# Editing a helical minibinder against nuclear transport factor 2

The binder covers a patch of strands and loops on nuclear transport factor 2 from a Candida/Metschnikowiaceae yeast. Nonpolar side chains lie in the middle of this surface, with polar and charged ones around the rim.

Target: MSVDFNTVATEFCNFYYQQFDNDRSQLGNLYREQSMLTFETSQLQGSKDIVEKLAGLPFAKVAHRISTLDAQPASPQGDILVMVTGELLIDEEQNAQRYSQVFHLIPDGSSYYVFNDIFRLNYS

Starting binder: SPAEDEADYRLYLRIMRNWIEDYEEEGNRELVELARRLLREAEAERDPRERFRIFKDFLRSSREKRAAQ

Modelled complex:
């Protein structure tokens, strides 16, 4: 087993959050029509609806900071399960919102797309 | 949709409550008072557009209050 799922997950999350924080309206090519997002209690399917949800959040600017990242194969087929805990800085607020996020990454050529995405703010 | 509006509302309340706890730990009484007033307005509001407006007011007012201190 020399598949670098930890490296893939780390590079994916760094890219995802950089793109998210820069312009989350442009995330559509990371999702597919079968992709599902649970964002807190909202459940959305399809890249268009997912991106519309994220772009419509009432945050003028955001910054993600990863605290922990865990990755493992989700199945023998090369898909990857990623669990992130981190901090989300919203607008000019000094206090971060702590969050957990799970990505289910599926290989697509030389890259990966998100098939499942679960985001939760953590409590206190 | 109504389900999506309700999910947004719960998100706003979660964010506000988390920050109010932080403000309480900081001992910033004026910011806590402002934030709790806006939270009460959000908790009483049923119109999704007004809930969104109250949350935007929270984001702006908290920043402005802190900057004025």
């Amino acid at each position: 087993m020399s598949v670098d799922f930890n490296t893939v997950a780390t590079e994916f999350c760094n890219f995802y959050y950089q793109q998210f924080d820069n312009d989350r309206s442009q995330l559509g090519n990371l999702y597919r029509e079968q992709s599902m997002l649970t964002f807190e209690t909202s459940q959305l399917q399809g890249s268009k609806d997912i991106v519309e949800k994220l772009a419509g959040l009432p945050f003028a600017k955001v910054a993600h900071r990863i605290s922990t990242l865990d990755a493992q194969p989700a199945s023998p087929q090369g898909d990857i399960l990623v669990m992130v805990t981190g901090e989300l800085l919203i607008d000019e607020e000094q206090n971060a919102q702590r969050y957990s996020q799970v990505f289910h990454l599926i290989p697509d050529g030389s890259s990966y797309y998100v098939f499942n995405d679960i985001f939760r703010l953590n409590y206190s | 949709s109504p389900a999506e509006d309700e999910a947004d509302y719960r998100l706003y309340l979660r964010i506000m409550r988390n920050w109010i706890e932080d403000y309480e730990e900081e001992g910033n009484r004026e910011l806590v008072e402002l934030a709790r007033r806006l939270l009460r307005e959000a908790e009483a509001e049923r119109d999704p557009r007004e809930r969104f407006r109250i949350f935007k007011d929270f984001l702006r007012s908290s920043r402005e209050k802190r900057a004025a201190q």

The 69-residue binder meets the target with helices 1 and 3. Every structure and every effect on binding here is computed, not measured. Each mutant is built on and compared with the best design so far, called the reference. Residues belong to the binder unless marked as the target's.

## I15Y/N18Q/W19Y

Problem: How does I15Y/N18Q/W19Y, midway along helix 1, affect the starting design?

Solution: The modelled interface deteriorates sharply, leaving no reliable pose. In the reference, I15 nestles against target F59, Q97 and L121, where a bulky, polar-tipped tyrosine may not fit. The accompanying edits could also contribute.

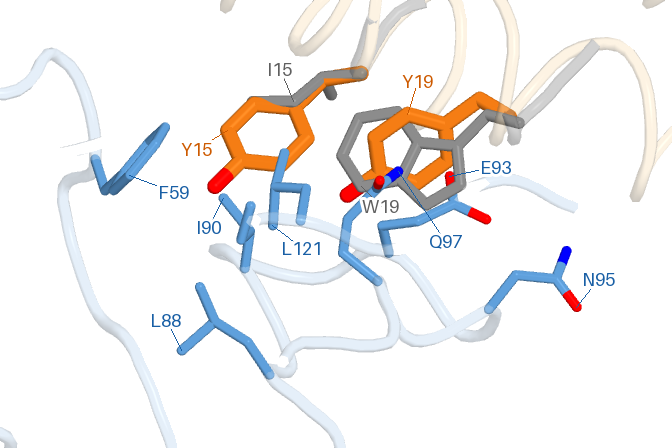
W19Y and I15Y overlaid on the reference pose near target F59, I90 and Q97, with old side chains gray, new ones orange and target residues blue. The close-ups each come from a single predicted structure, whose polar contacts are dashed; the text goes by what most predictions agree on, which may be fewer bonds.

## I15Y/N18Q/E21K

Problem: What happens with I15Y/N18Q/E21K, which keeps W19?

Solution: Predicted binding is again much weaker, with no dependable placement. Suspicion falls on the shared pair, I15Y/N18Q. The original N18 hydrogen-bonds to target Q97 and the target N122 backbone, a geometry that longer glutamine may miss.

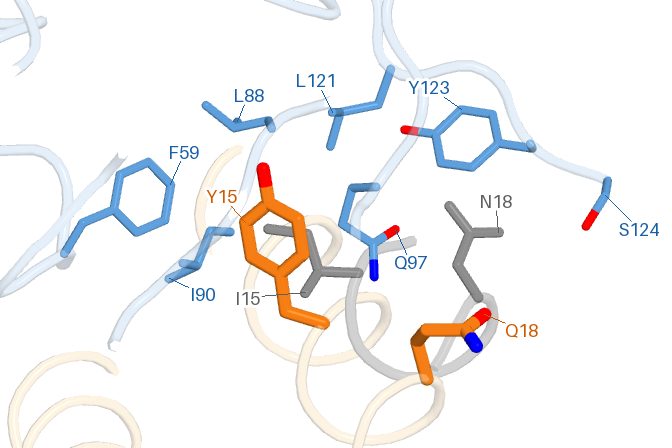
I15Y and N18Q with target F59, Q97 and L121.

## D22N/F52S/K56M

Problem: What does D22N/F52S/K56M, spanning both helices, do?

Solution: It is predicted to impair binding severely. N22 gains a hydrogen bond to the target A96 backbone, but S52 loses the ring's contact with target P58, and M56 cannot replace lysine's hydrogen bond to that proline's backbone. Helix 3 probably loses some grip.

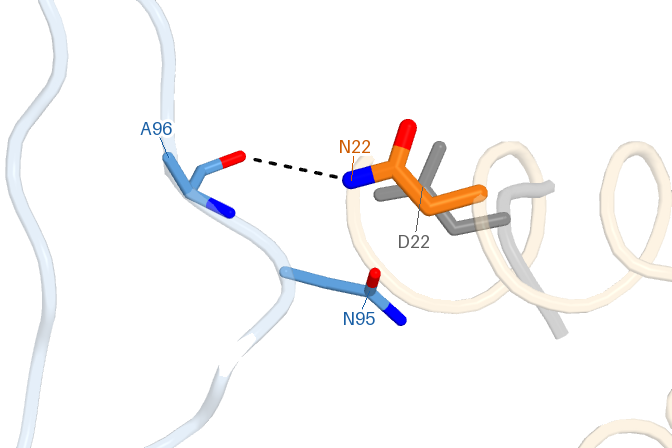
D22N beside target N95 and A96.

## L11S/Y12R/R14P/E26D

Problem: How does helix 1 respond to L11S/Y12R/R14P/E26D?

Solution: The modelled interaction gets far weaker, and the pose is uncertain. Serine removes the nonpolar bulk that L11 sets against target F39 and L121, arginine replaces a ring touching target P58, and proline tends to break helices. Any of these could be responsible.

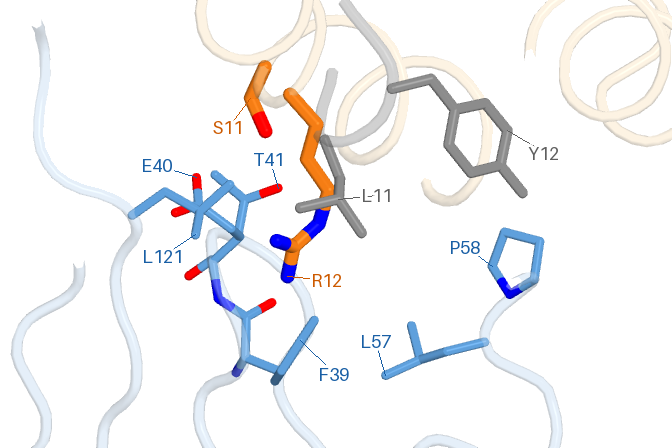
Y12R and L11S overlaid on the reference pose near target F39, P58 and L121.

## N18Q/W19Q

Problem: What follows from placing two glutamines side by side in N18Q/W19Q?

Solution: The pair is predicted to weaken binding. Q18 touches target Q97 but loses asparagine's hydrogen bonds. Q19 keeps only target E93, whereas tryptophan also covers target I90, N95 and Q97. A pose survives with N18Q, suggesting that I15Y drives the earlier loss of placement.

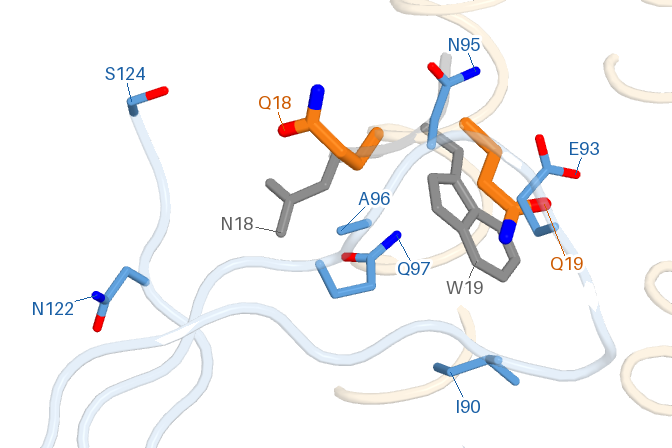
W19Q and N18Q with target E93, N95 and Q97.

## W19Y/D22Q/K56S

Problem: How does the binder fare with W19Y/D22Q/K56S?

Solution: The modelled interface deteriorates. Y19 retains much of tryptophan's footprint, and Q22 hydrogen-bonds to the target A96 backbone. However, short S56 only grazes target P58, and Y23 lets go of target E93, so the ring swap need not be the cause.

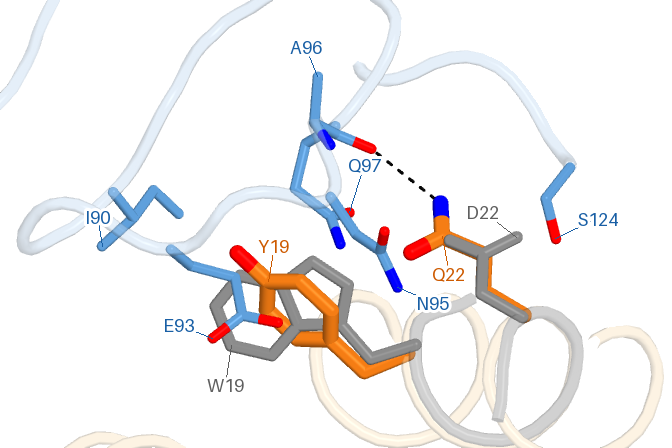
W19Y and D22Q with target E93, N95 and A96.

## D8S/I15P/R63F

Problem: What is the effect of D8S/I15P/R63F?

Solution: Predicted binding drops steeply, and the binder cannot be placed with confidence. Serine cannot form D8's salt bridge with target K53, while proline may distort helix 1 where it crosses the nonpolar patch. Phenylalanine also replaces an arginine beside acidic target E92.

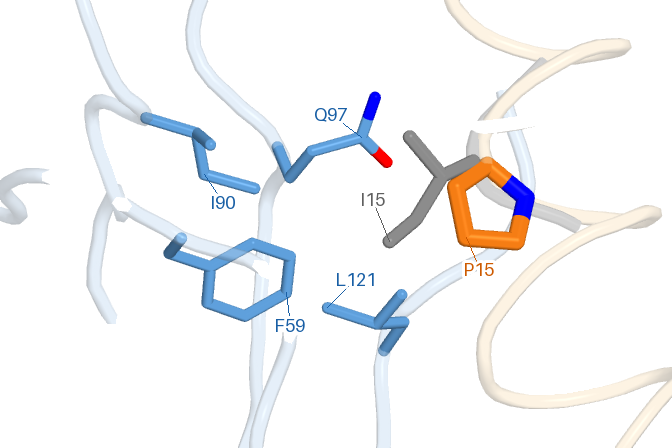
I15P overlaid on the reference pose near target F59, Q97 and L121.

## R14M/D22W

Problem: What happens when R14M/D22W exchanges two charges for nonpolar groups?

Solution: The modelled interaction gets much weaker. M14 still touches target L121 and Y123, and W22 still touches target N95. Elsewhere, I15 loses its backbone hydrogen bond to target Q97 and W19 leaves target I90. These shifts do not clearly explain so large a loss.

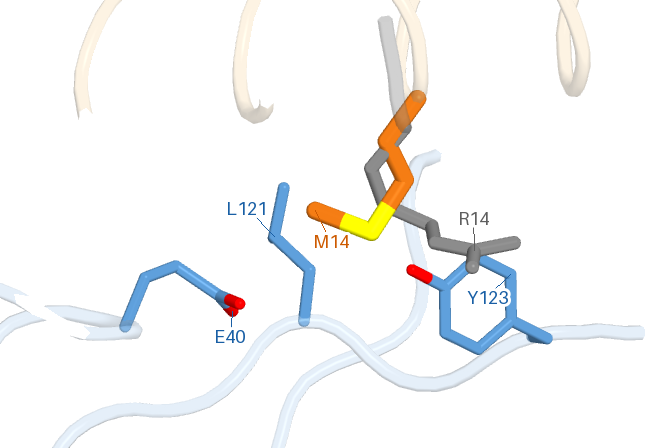
R14M with target E40, L121 and Y123.

## E4Q/D8A/I15L/R66M

Problem: How does E4Q/D8A/I15L/R66M change the prediction?

Solution: It is predicted to impair binding greatly, and the binder shifts position. A8 loses the salt bridge to target K53, and L15 lies against target P58, away from isoleucine's partners. Lost charge pairing or leucine's different branching might unseat the helix.

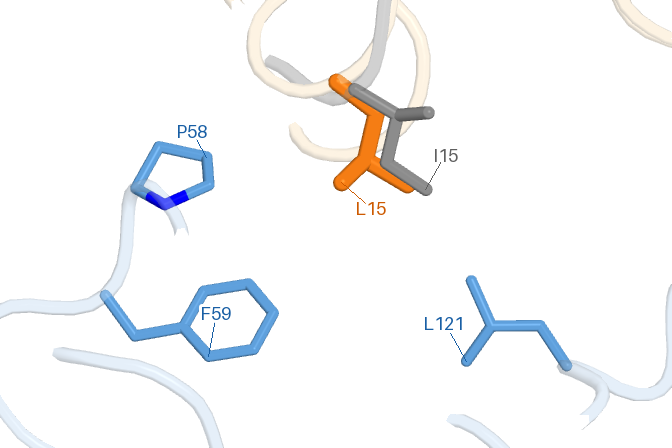
I15L near target P58, F59 and L121, with the old binder overlaid on the new pose.

## W19S/D22H

Problem: What does W19S/D22H do on neighbouring turns of helix 1?

Solution: The modelled interaction gets weaker. S19 hydrogen-bonds to target Q97 but gives up tryptophan's broad coverage, and H22 finds no lasting partner. As with glutamine, a smaller polar group at 19 seems a poor substitute for a ring.

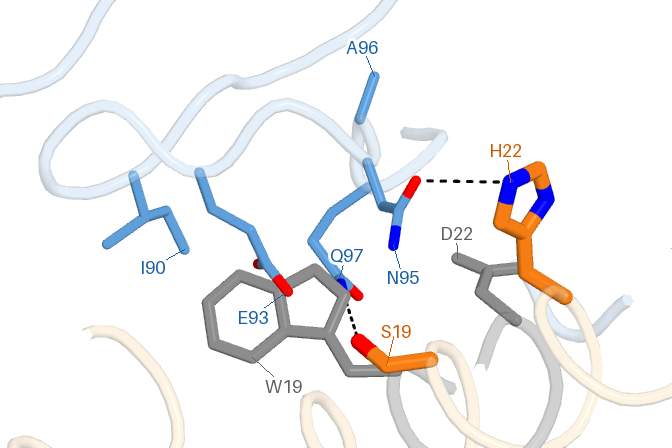
W19S and D22H with target E93, N95 and Q97.

## D8E/R14E/N18A/R63K

Problem: Where does D8E/R14E/N18A/R63K leave the design?

Solution: The modelled interface deteriorates badly, with no trustworthy pose. R14E brings a negative charge near target E40, which may repel it, and alanine cannot make N18's side-chain hydrogen bonds. The individual effects cannot be separated.

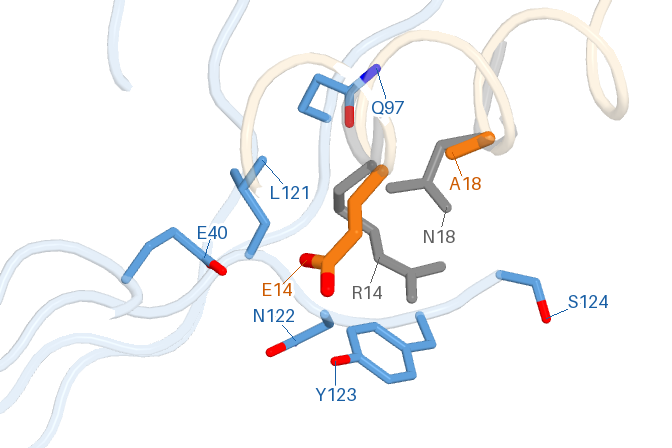
R14E and N18A overlaid on the reference pose near target E40, Q97 and N122.

## R14K/D22E/R63K

Problem: What comes of R14K/D22E/R63K, which preserves each charge?

Solution: Predicted binding is essentially unchanged, so the reference stays. K14 forms a salt bridge with target E40 but also approaches positive target R120, perhaps offsetting the gain. E22 and K63 keep their predecessors' contacts with target N95 and E92, respectively.

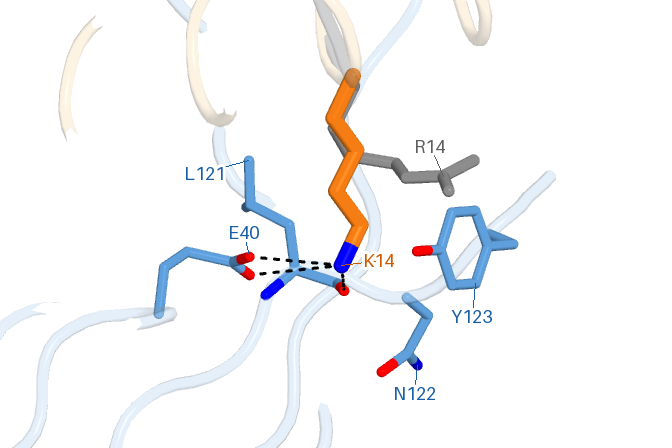
R14K with target E40, L121 and Y123.

## L11F/W19Y/E21K/F52Y

Problem: What results from L11F/W19Y/E21K/F52Y?

Solution: The modelled interface improves, and this mutant becomes the reference. F11 keeps leucine's partners and also reaches target F59, plausibly filling the nonpolar patch better. Y19 no longer touches target I90, but I15 and L59 now do. K21 hydrogen-bonds to target S124, and Y52 stays against target P58. No single edit can claim the gain.

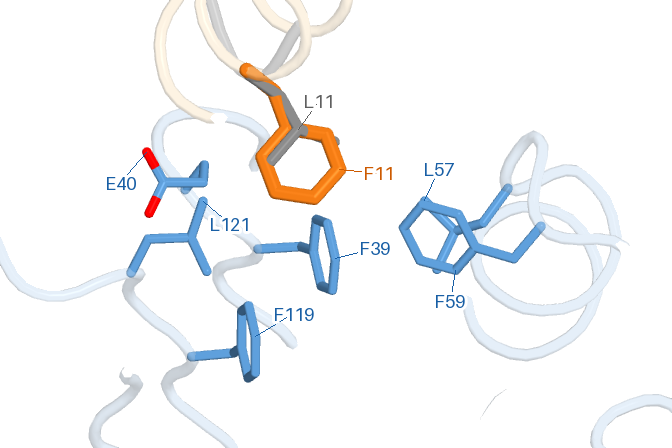
L11F among target F39, F59 and L121.

## I15V/E26V/K56R

Problem: How does the reference respond to I15V/E26V/K56R?

Solution: These edits are predicted to weaken binding greatly. Valine is just one carbon smaller than isoleucine, yet V15 loses target F59, I90 and L121, probably leaving a gap. V26 cannot make glutamate's hydrogen bond to target N95, while R56 keeps contact with target P58.

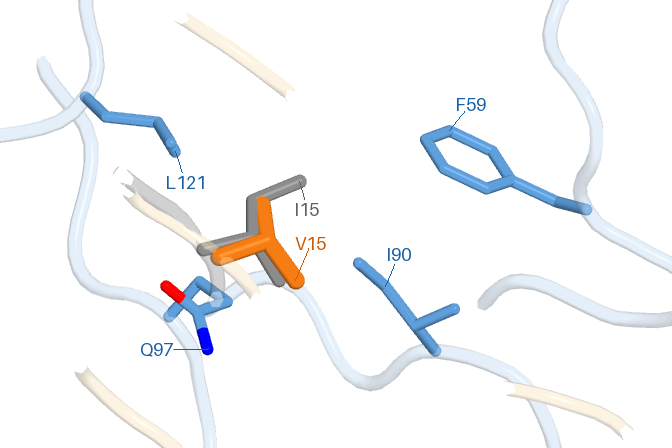
I15V with target F59, I90, Q97 and L121.

## R14Q/Y52K

Problem: What happens when R14Q/Y52K removes one positive charge and adds another?

Solution: The pair is predicted to strengthen binding and is carried forward. Q14 gives up the reference's salt bridge to target E40, but escapes the like charge of target R120 and hydrogen-bonds to target Y123. K52 still touches target P58 and adds a hydrogen bond to the target G56 backbone, so this site apparently needs no ring.

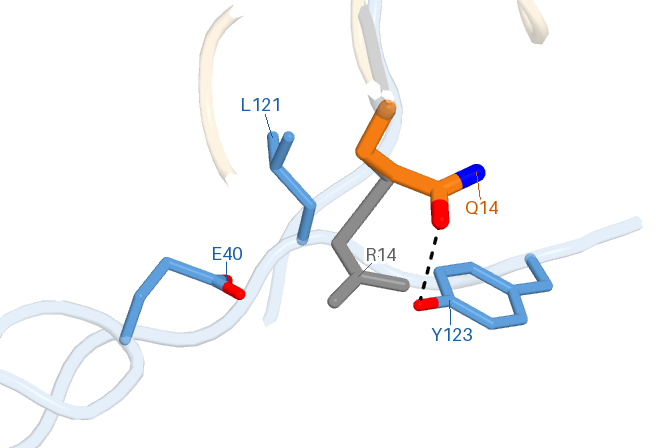
R14Q with target E40, L121 and Y123.

## Q14R/E25R/R63A

Problem: What is the effect of Q14R/E25R/R63A, which returns arginine to position 14?

Solution: The modelled interaction gets stronger, making this the reference. R14 regains the salt bridge to target E40 while keeping the hydrogen bond to target Y123. R25 brushes target S124, and A63 rests against target E92. Both directions of the swap at 14 accompany gains, so the other edits may matter more.

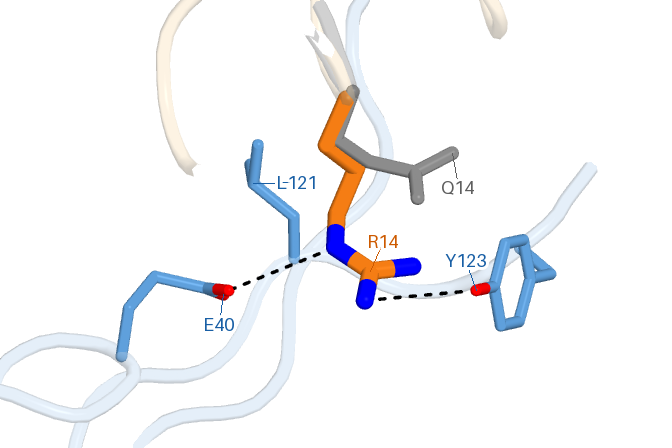
Q14R with target E40, L121 and Y123.

## D8R/R66L

Problem: How does the design fare with D8R/R66L, near its two ends?

Solution: Predicted binding suffers heavily, and no convincing pose emerges. D8R replaces the acidic partner of target K53 with a positive charge, making repulsion a likely cause. R66L also puts a nonpolar group beside polar target Q94.

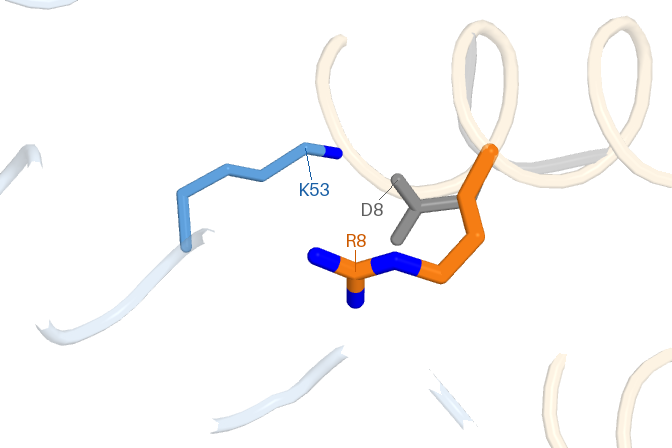
D8R overlaid on the reference pose near target K53.

## K56V/L59A

Problem: What does shortening two helix 3 side chains with K56V/L59A do?

Solution: The modelled interface deteriorates. V56 hardly reaches target P58, and A59 loses target I90, as does I15. The longer side chains probably help close this edge of the interface.

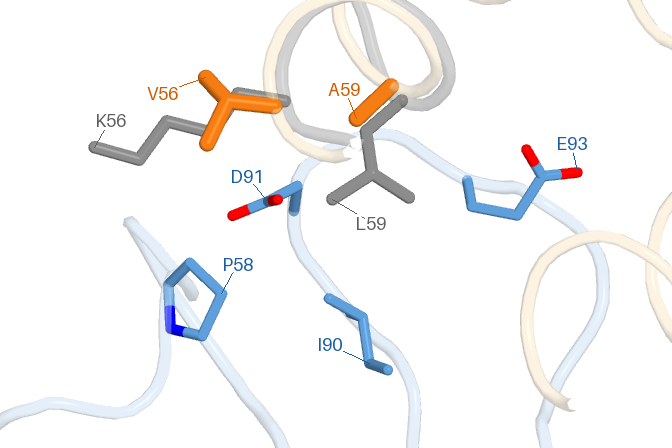
L59A and K56V with target P58, I90 and D91.

## I15Y/N18Q/F55A

Problem: What happens when I15Y/N18Q/F55A combines a larger residue at 15 with a smaller one at 55?

Solution: Binding is predicted to be far weaker, and the placement is unreliable. Any room freed by alanine does not rescue I15Y/N18Q, and it costs the ring that lies against target P58 and F59.

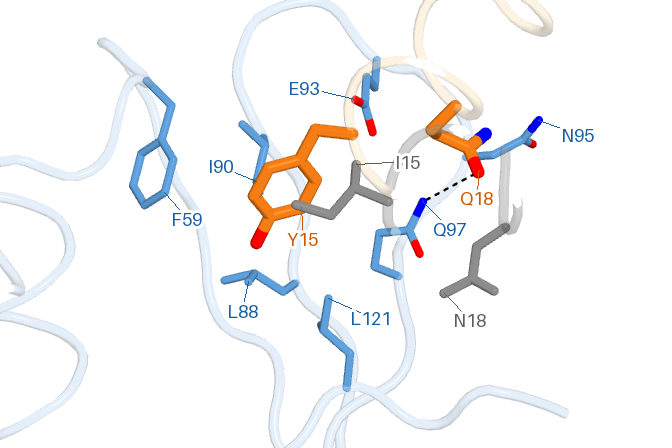
I15Y and N18Q with target F59, I90, Q97 and L121.

## What this target wants from a binder

The best design is the Q14R/E25R/R63A mutant, which differs from the start by L11F/W19Y/E21K/E25R/F52K/R63A. Its modelled interface is confident and greatly improved over the starting one.

Final binder: SPAEDEADYRFYLRIMRNYIKDYEREGNRELVELARRLLREAEAERDPRERKRIFKDFLRSSAEKRAAQ

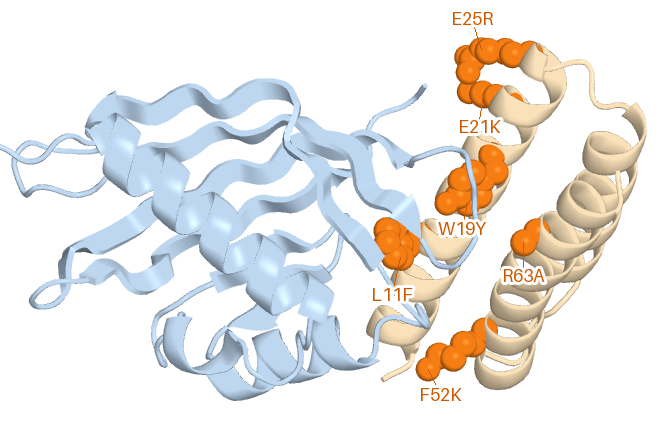
The final complex, with the target pale blue, the binder pale orange and side chains that differ from the start as orange spheres.

The predictions favor a closely fitted nonpolar centre: phenylalanine at 11 against target F39, F59 and L121, and isoleucine at 15 against target F59, I90 and L121. Every mutant that replaces I15 fares much worse, though always alongside other edits. An aromatic ring at 19 suits the target surface formed by E93, N95 and Q97. Y12, F55 and long side chains at 52 and 56 surround target P58, while L59 covers target I90.

At the rim, the predictions favor matched polar partners: D8 for target K53, N18 for target Q97, Y23 for target E93 and E26 for target N95. Position 14 accepts arginine, lysine or glutamine beside target E40 and Y123.

They disfavor proline within helix 1, a positive charge at 8, a negative charge at 14, and shrinking the side chains at 19, 52, 55, 56 or 59 to small ones. Because every mutant combines edits, these preferences remain inferences.